# Side-chain substitutions in an antibody against a Prevotellaceae protein

The target is a putative metal-binding protein from Prevotellaceae, and the sequence used here may be only one domain of it.

Target sequence: MEYHAHEVLGMMLGQTFTDASLISAMHNTFGNDAKYYSCSQNDMTAEQLIAFLKSKGKFVEVDGGYTVNTAPGGSCGH

The binder is an antibody Fv, made of a heavy and a light variable domain.

Starting design: VH: EVKLQQSGAELVKPGASVKLSCTASGFTITNSYIHWVKQRPGQGLEWIGRINVSSGVTKYDPKFQGKATITVDMYSNIAYLRLTSLTSEDTAVYYCGRNSIVDPDILWGAGTTVTVSS VL: DIELTQSPSSVPVTLGESVSISCRSSTSLYDYIEDNLLYWFLQRPGQSPQLLIYYASNRASGVSDRFSGSGSGTDFTLRISRVEAGDFGVYYCLQSSGIPFTFGSGTKLEIK

Structure prediction before any mutation:
């Protein structure tokens, strides 16, 4: 099953994560075998999606880890 | 040096198949997409498709479904484009290009010329 | 398929002049996560494409600040300041918002 990156951002709202706790939360929410996609990327593992979202500046560092801002997720260009 | 080395020019007959290679050197192609792009003589660029190297999952432009097959051997750092049932419309330069999951910058090979001649 | 319309198809330019090239998309290329999924490439005669701009406005590594990209959504512009001999060739835009990824038809920058 493949999940859009915005679903992961939505799951993270109001919570603080480390890489380890985010991976655990993703596995608990979407399943251990889940893959992730964005408009330009597909078939990412949880670790790849986290690296991708960091590279896009979507995480805000806070005491004890990181969180996400509340901006709405995008949709692909159709 | 970080580069993609493409295989040499191919002169082939109509109806044959050809397999082009794209070898990564100076980096490991895991966590990469490898794209293939076609350019006919005097024409623009056409995206053929790509492969997510770590998963082996491919995406193609429907125009190339059945014509092109993209594969990878990630242990040897080589991506391949196989073209089948060649016609004169397949005469083109074929480029490979790589981006990583996190870095949108694209590394291009120098291209492989395929000439289909009866 | 997402169509990219480039204009003009060719433009003669004198060295030292500045020029702008347009790329218009049939649908918005904006994505909250990835920004505007629009790239600009230069292909010099006999060479492979070279990435100039990614995500509409970010210069690729090693690309001169004489190149700048702007625009959002459906309308995008590449500006080339103080054109040099190495800038001549064909410029392509590319979208990565939807599969199949598609290139514009190209804009040829040629010496006047």
């Amino acid at each position: 099953m493949e999940y859009h990156a915005h679903e992961v951002l939505g799951m993270m709202l109001g919570q603080t994560f480390t890489d380890a706790s985010l991976i655990s939360a993703m596995h608990n929410t979407f399943g251990n075998d889940a893959k992730y996609y964005s408009c330009s990327q597909n078939d990412m593992t949880a670790e790849q999606l986290i690296a991708f979202l960091k590279s896009k500046g979507k995480f805000v560092e806070v005491d004890g880890g990181y969180t996400v801002n509340t901006a709405p997720g995008g949709s692909c260009g159709h | 040096e970080v580069k993609l080395q493409q295989s040499g020019a191919e002169l082939v007959k109509p109806g044959a198949s050809v397999k082009l290679s794209c070898t990564a050197s100076g980096f490991t192609i895991t966590n990469s997409y490898i794209h293939w792009v076609k350019q006919r003589p005097g024409q623009g660029l056409e995206w053929i498709g790509r492969i997510n190297v770590s998963s082996g999952v491919t995406k193609y432009d429907p125009k190339f479904q059945g014509k092109a097959t993209i594969t990878v051997d990630m242990y040897s750092n080589i991506a391949y484009l196989r073209l089948t049932s060649l016609t004169s419309e397949d005469t083109a330069v074929y480029y490979c290009g790589r981006n990583s999951i996190v870095d949108p910058d694209i590394l291009w090979g120098a291209g492989t010329t395929v000439t289909v001649s009866s | 398929d997402i169509e990219l319309t480039q204009s003009p198809s060719s433009v003669p330019v004198t060295l030292g002049e500045s020029v702008s090239i347009s790329c218009r998309s049939s649908t918005s290329l904006y994505d909250y996560i990835e920004d505007n999924l629009l790239y600009w490439f230069l292909q010099r005669p006999g060479q492979s494409p070279q990435l100039l701009i990614y995500y509409a406005s970010n210069r690729a590594s090693g690309v001169s600040d004489r190149f700048s990209g702007s625009g959002s959504g459906t309308d995008f512009t590449l500006r080339i300041s103080r054109v040099e001999a190495g800038d001549f060739g064909v410029y392509y835009c590319l979208q990565s918002s939807g599969i199949p990824f598609t290139f514009g038809s190209g804009t040829k920058l040629e010496i006047k």

The site includes a polar loop from Ser38 to Met44, helical surfaces around Ala5 and Leu9 and from Gln48 to Lys56, and the C-terminal tail. Binder residues carry the prefix H: or L: for the heavy or light chain, while target residues have none. Numbering runs sequentially along each chain and follows no antibody scheme. All structures and binding outcomes here are computed predictions, not measurements.

## The polar loop

Glutamine in place of H:Asn52, in CDR-H2, leaves the Fv an equally good binder in the prediction. Both amides hydrogen-bond to the backbone of Asn42 and Asp43, and the longer one also rests against Asp43. Elsewhere, H:Ile101 gains contact with Gln48 and L:Leu37 with Cys39, while H:Asn31 loses its hydrogen bond to Gln48. These changes may offset one another, and the starting design is retained.

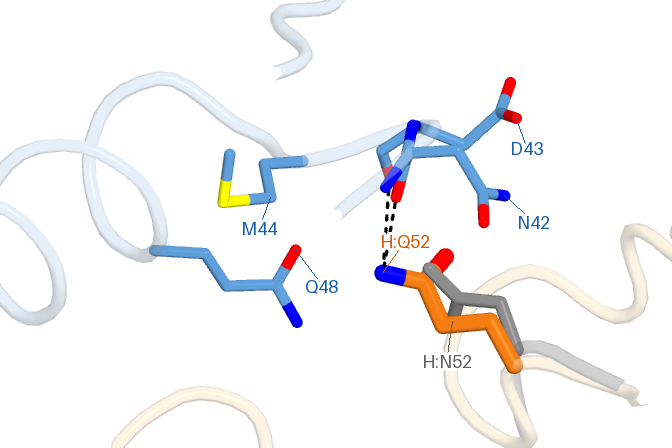
Glutamine in place of H:Asn52 near Asn42, Asp43 and Gln48, with the old side chain gray, the new one orange and target residues blue. Throughout, dashed lines are the polar contacts of just the one model drawn; a bond that most other predictions lack is treated as absent in the text.

With aspartate in place of L:Glu34, in CDR-L1, predicted binding goes down. The glutamate hydrogen-bonds to Ser38, Ser40 and the backbone of Cys39 and Ser40, and lies against Ser40 and Phe52. The mutant cannot be placed on the target with confidence, so its contacts are unknown. Aspartate keeps the charge but is a methylene shorter, which suggests that reach matters.

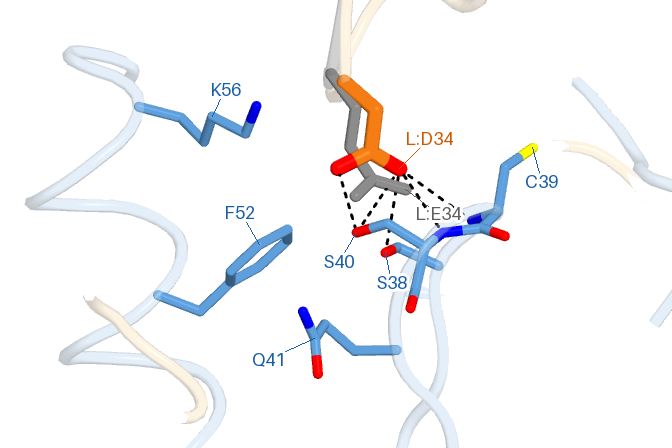
Aspartate in place of L:Glu34, with Ser38, Cys39, Ser40 and Phe52.

The mutant with glycine in place of H:Ser55, in CDR-H2, is predicted to be a stronger binder than the starting design. The serine's hydrogen bond to Asp43 disappears, and glycine hardly meets that residue. However, H:Asn52 now packs against Asp43 and the backbone of H:Val57 hydrogen-bonds to it, while H:Ile101 shifts from Met44 to Gln48. Glycine's flexibility may let the loop settle more closely around Asp43. This mutant becomes the best design so far.

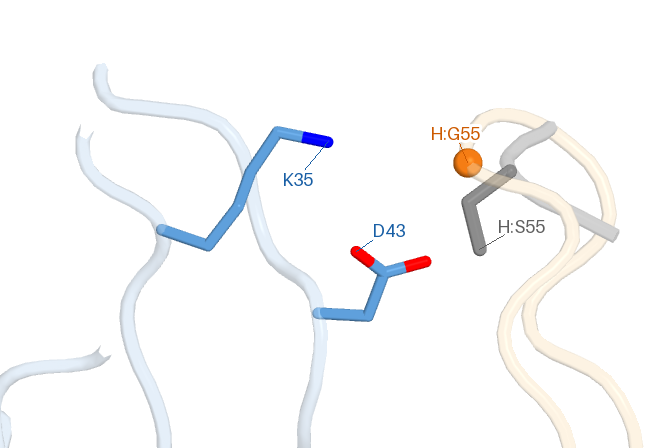
Glycine in place of H:Ser55, with Lys35 and Asp43.

## The C-terminal tail

Histidine in place of L:Gly98, in CDR-L3, is judged equivalent in predicted binding to the best design so far. Where glycine only brushes His78, histidine lies against Gly77 and hydrogen-bonds to its backbone. Meanwhile, L:Ser97 loses a backbone hydrogen bond with Gly77, and L:Phe101 loses contact with Ser40. The gain seems to be canceled by the losses, and glycine stays.

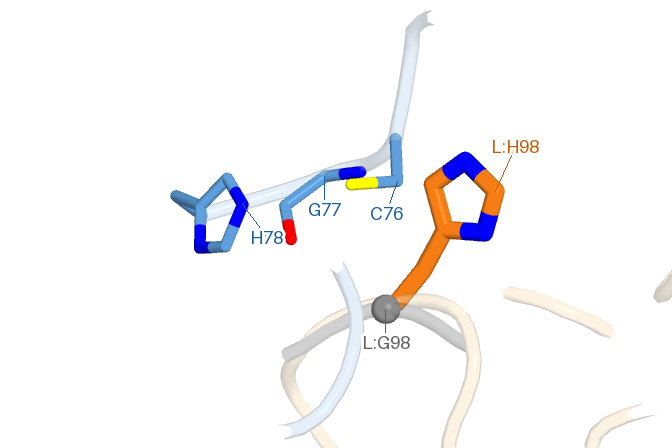
Histidine in place of L:Gly98, with Cys76, Gly77 and His78.

Glutamate in place of the neighboring L:Ile99 gives a stronger predicted binder. The isoleucine has no lasting contact with the target, the glutamate merely grazes His78, and L:Tyr32 loses a hydrogen bond to Thr70. These contacts do not explain the improvement. The substitution joins H:Gly55 in the best design so far.

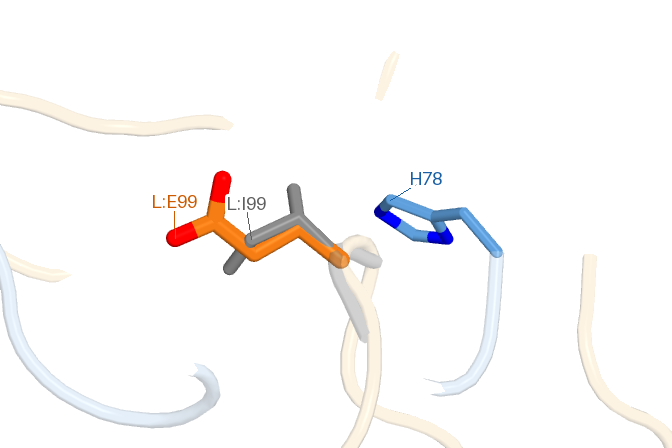
Glutamate in place of L:Ile99, with His78.

## Asp43 and the serines of the polar loop

When histidine is put in place of H:Val57, in CDR-H2, predicted binding falls. Either residue packs against Asp43 and hydrogen-bonds to it through the binder's backbone, so the contacts offer no explanation. The bulkier ring may simply be harder to accommodate, and valine is kept.

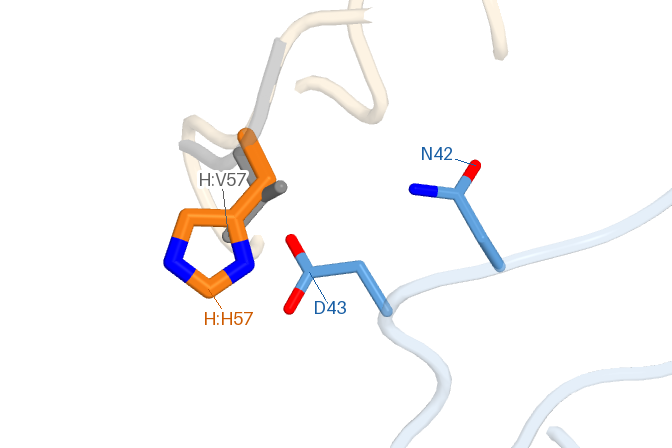
Histidine in place of H:Val57, with Asn42 and Asp43.

Built from the best design so far, the mutant with asparagine in place of L:Glu34 is by far the weaker binder in the prediction. No reliable bound arrangement emerges. Asparagine is as short as aspartate and also lacks the charge, so it is probably a poorer partner still for the hydroxyls and backbone from Ser38 to Ser40.

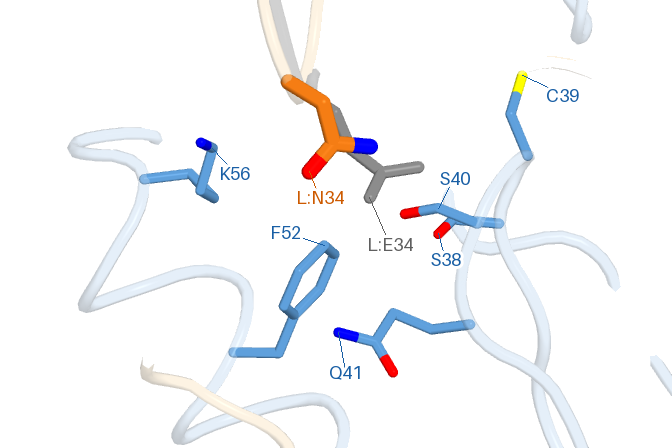
Asparagine in place of L:Glu34, with Ser38, Cys39, Ser40 and Phe52.

## CDR-L3 beside Gly77

With lysine in place of L:Gly98, computed binding is judged equivalent to that of the best design so far. Lysine rests on Gly77, which glycine does not reach, and L:Tyr32 regains its hydrogen bond to Thr70, but L:Ile2 loses contact with Gly77. As with histidine, the position appears to have room for a large side chain without profiting from it, and the substitution is not adopted.

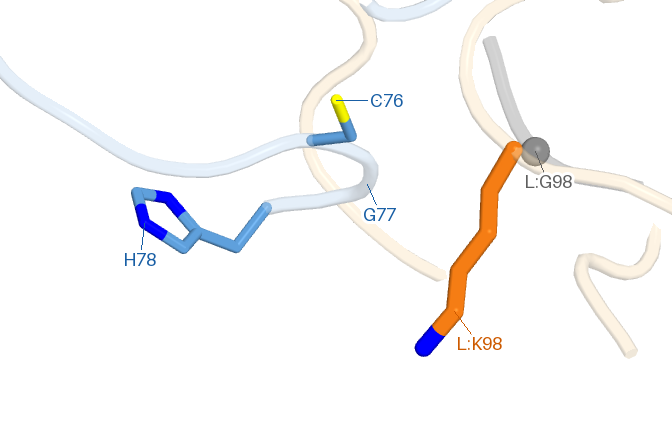
Lysine in place of L:Gly98, with Cys76, Gly77 and His78.

Glutamate in place of L:Ser97 leaves predicted binding about as good as before. The serine's hydrogen bond to the Gly77 backbone is lost, as is the contact of L:Ile2 with Gly77, and the glutamate only skims Cys39. These links to the end of the tail therefore seem to contribute little. The best design so far is unchanged.

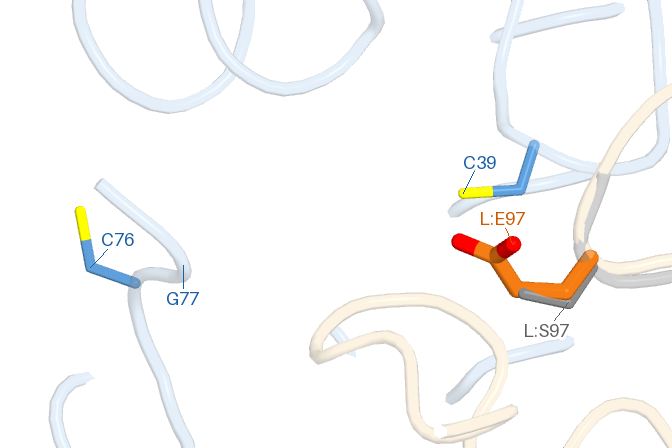
Glutamate in place of L:Ser97, with Cys39, Cys76 and Gly77.

## Asn42, the helices and Ser40

If phenylalanine is put in place of H:Lys59, just beyond H:Val57, predicted binding goes down. Lysine lies along Asn42, whereas phenylalanine finds no stable contact with the target. A flexible chain with a charged tip probably suits this polar spot better than a rigid ring, and lysine stays.

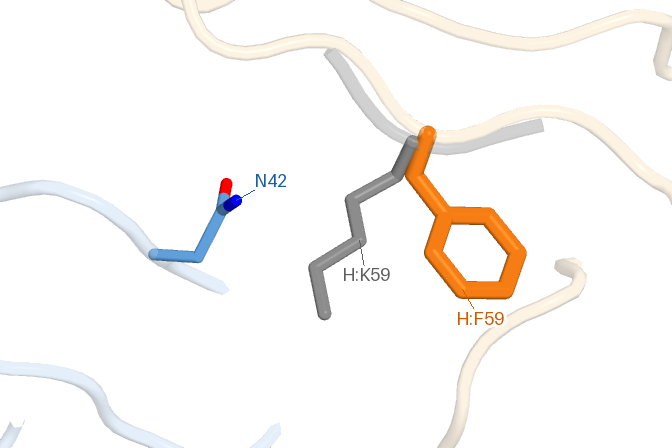
Phenylalanine in place of H:Lys59, with Asn42.

The mutant with glutamate in place of L:Ile33, in CDR-L1, is expected to bind far more weakly than the best design so far. The isoleucine nestles among Ala5, His6, Leu9, Phe52 and Lys58, in a largely nonpolar pocket between helices. The mutant yields no trustworthy model of the complex. A likely reason is that glutamate replaces hydrophobic packing with a charge that is costly to bury.

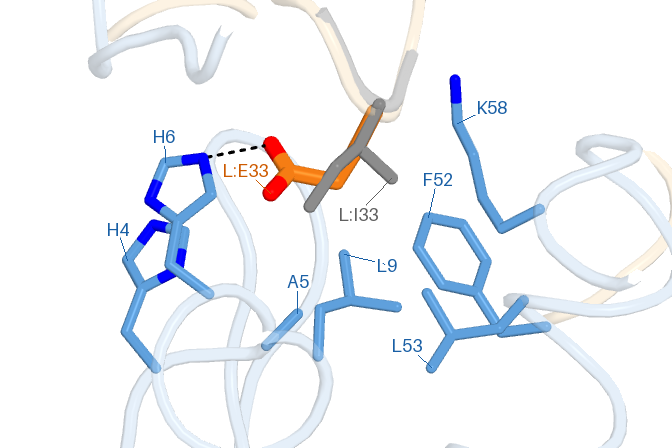
Glutamate in place of L:Ile33, with Ala5, His6, Leu9, Phe52 and Lys58.

Isoleucine in place of L:Glu34 is judged far worse in predicted binding, and again the bound position is uncertain. Isoleucine might pack against Phe52, as glutamate does, but its side chain cannot hydrogen-bond to the polar loop. Taken with aspartate and asparagine, it suggests that the position needs both length and a polar, preferably charged, tip.

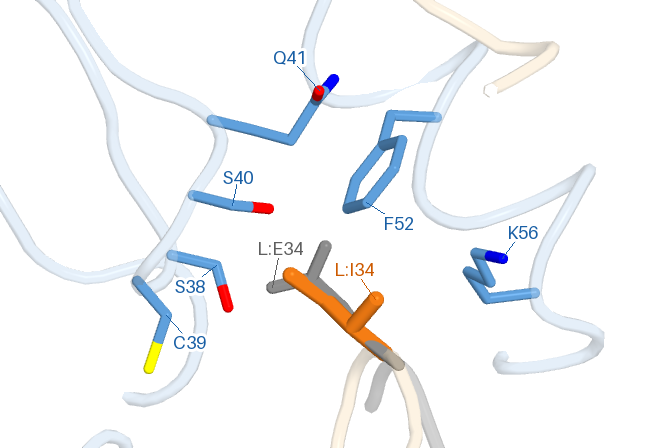
Isoleucine in place of L:Glu34, with Ser38, Cys39, Ser40 and Phe52.

Tyrosine in place of L:Phe101, in CDR-L3, makes the Fv a much weaker predicted binder. Packing against Ser40 gives way to a hydrogen bond with its backbone, and H:Tyr33 gains one to Gln41. However, H:Val57 loses its backbone hydrogen bond to Asp43, and L:Ile2 loses contact with Gly77. The added hydroxyl may push the polar loop out of register, although the contacts do not fully account for so large a drop. Phenylalanine is retained.

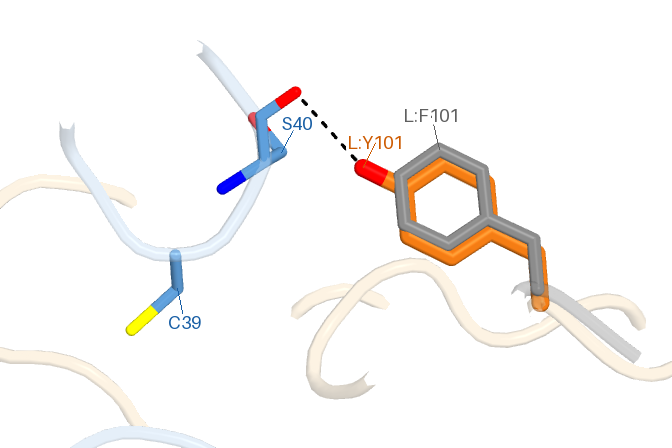
Tyrosine in place of L:Phe101, with Cys39 and Ser40.

## From the tail to the helices

With tryptophan in place of L:Tyr32, in CDR-L1, predicted binding stays put. Both residues pack against Lys58 and Pro72 and make a backbone hydrogen bond to Lys58. The larger ring gives up Ala71 and reaches Leu9, Thr70 and Gly73. Either aromatic seems to cover this surface adequately, and tyrosine stays.

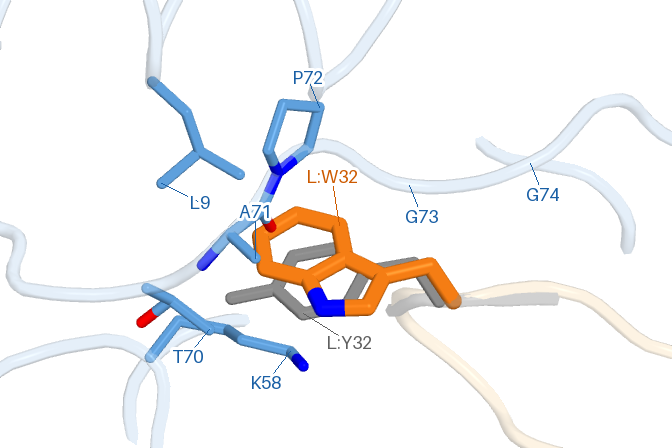
Tryptophan in place of L:Tyr32, with Leu9, Lys58, Thr70, Pro72 and Gly73.

Derived from the best design so far, the mutant with phenylalanine in place of L:Ser97 is the stronger predicted binder. It trades the hydrogen bond to Gly77 for packing against Cys39, Ser75 and Cys76. L:Asp31 also gains a hydrogen bond to Ser75 and L:Leu37 meets Cys39, while L:Ile2 leaves Gly77. The ring spans the polar loop and the tail, and its nonpolar face probably suits the cysteines better than serine or glutamate does. The substitution is carried forward.

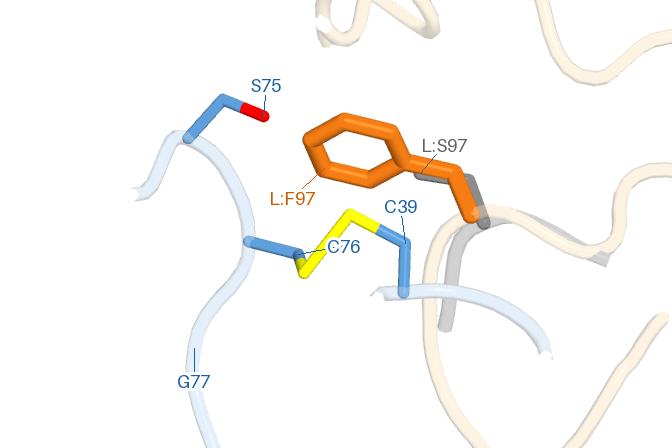
Phenylalanine in place of L:Ser97, with Cys39, Ser75, Cys76 and Gly77.

Leucine in place of L:Ile33 is judged far worse in computed binding than the new best design so far. It keeps the contacts with Phe52, Leu53, Lys56 and Lys58 but no longer reaches Ala5 or Leu9. L:Leu37 moves from Cys39 to Ser40, and H:Tyr33 gains a hydrogen bond to Gln41. Leucine and isoleucine differ only in where they branch, so the pocket appears to select for shape as well as nonpolar character. Isoleucine stays.

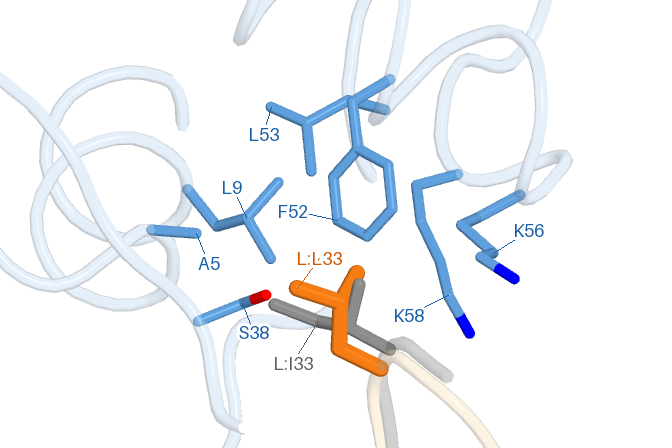
Leucine in place of L:Ile33, with Ala5, Leu9, Phe52, Leu53, Lys56 and Lys58.

## Around Asn42 and Ser40

Serine in place of H:Val57 leaves an equally good predicted binder. It preserves the packing and backbone hydrogen bond with Asp43 and adds a hydrogen bond to Asn42, while H:Ile101 regains contact with Met44. Since serine is tolerated and histidine fares worse, compactness may matter more here than polarity. Valine is retained.

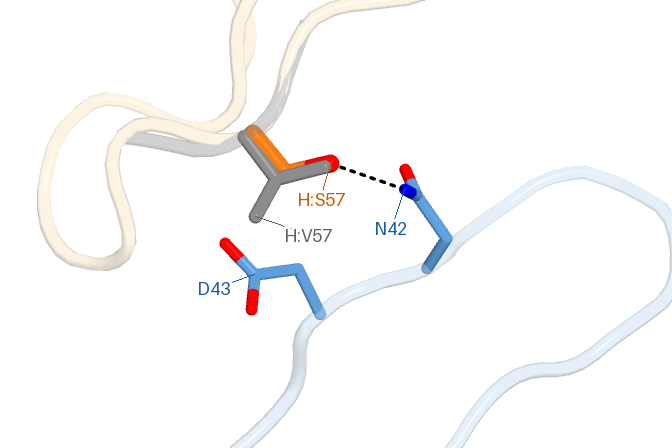
Serine in place of H:Val57, with Asn42 and Asp43.

If lysine is put in place of L:Ser96, in CDR-L3, predicted binding holds steady. Serine scarcely reaches Cys39 and Ser40, whereas lysine rests against Ser40, and the backbone of H:Val102 gains a hydrogen bond to Lys56. The added contacts bring no evident benefit, and the substitution is not kept.

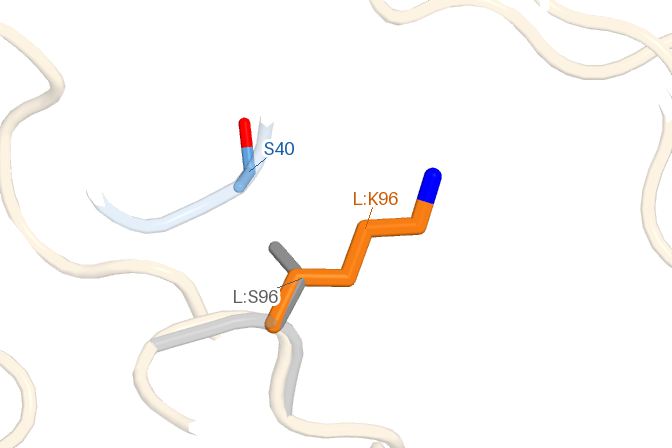
Lysine in place of L:Ser96, with Ser40.

## The resulting design

The best design overall has glycine in place of H:Ser55, phenylalanine in place of L:Ser97 and glutamate in place of L:Ile99. It is predicted to bind far better than the starting design, and its interface is modeled with confidence.

Final design: VH: EVKLQQSGAELVKPGASVKLSCTASGFTITNSYIHWVKQRPGQGLEWIGRINVSGGVTKYDPKFQGKATITVDMYSNIAYLRLTSLTSEDTAVYYCGRNSIVDPDILWGAGTTVTVSS VL: DIELTQSPSSVPVTLGESVSISCRSSTSLYDYIEDNLLYWFLQRPGQSPQLLIYYASNRASGVSDRFSGSGSGTDFTLRISRVEAGDFGVYYCLQSFGEPFTFGSGTKLEIK

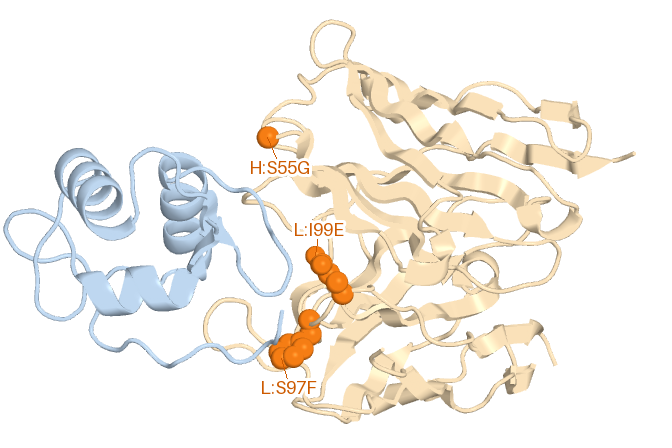
The whole final complex, with the target pale blue, the binder pale orange and the side chains that differ from the start as orange spheres.

## What the target wants from a binder

The predictions favor an interface anchored on adjacent CDR-L1 residues. L:Ile33 supplies a nonpolar, β-branched side chain for the pocket lined by Ala5, Leu9, Phe52 and Leu53, and L:Glu34 extends a carboxylate to the stretch from Ser38 to Ser40. Beside them, either tyrosine or tryptophan serves at L:32. In CDR-L3, the predictions favor phenylalanine at L:97 against Cys39 and Cys76, and at L:101 against Ser40. They also favor glutamate at L:99, for reasons that remain unclear.

Around Asn42 and Asp43, the favored heavy-chain residues are an amide at H:52, glycine at H:55, a compact side chain at H:57 and lysine at H:59. H:Tyr33 and H:Arg50 also hydrogen-bond to this loop, and H:Asn31, H:Ser54, H:Ile101 and H:Val102 meet the adjoining helix, but their importance is untested.

The predictions argue against shortening L:Glu34 or making it nonpolar, charging or reshaping L:Ile33, adding a hydroxyl to L:Phe101, and placing rings at H:57 or H:59. The larger side chains tried at L:96 and L:98 are tolerated, but their extra contacts yield no predicted gain.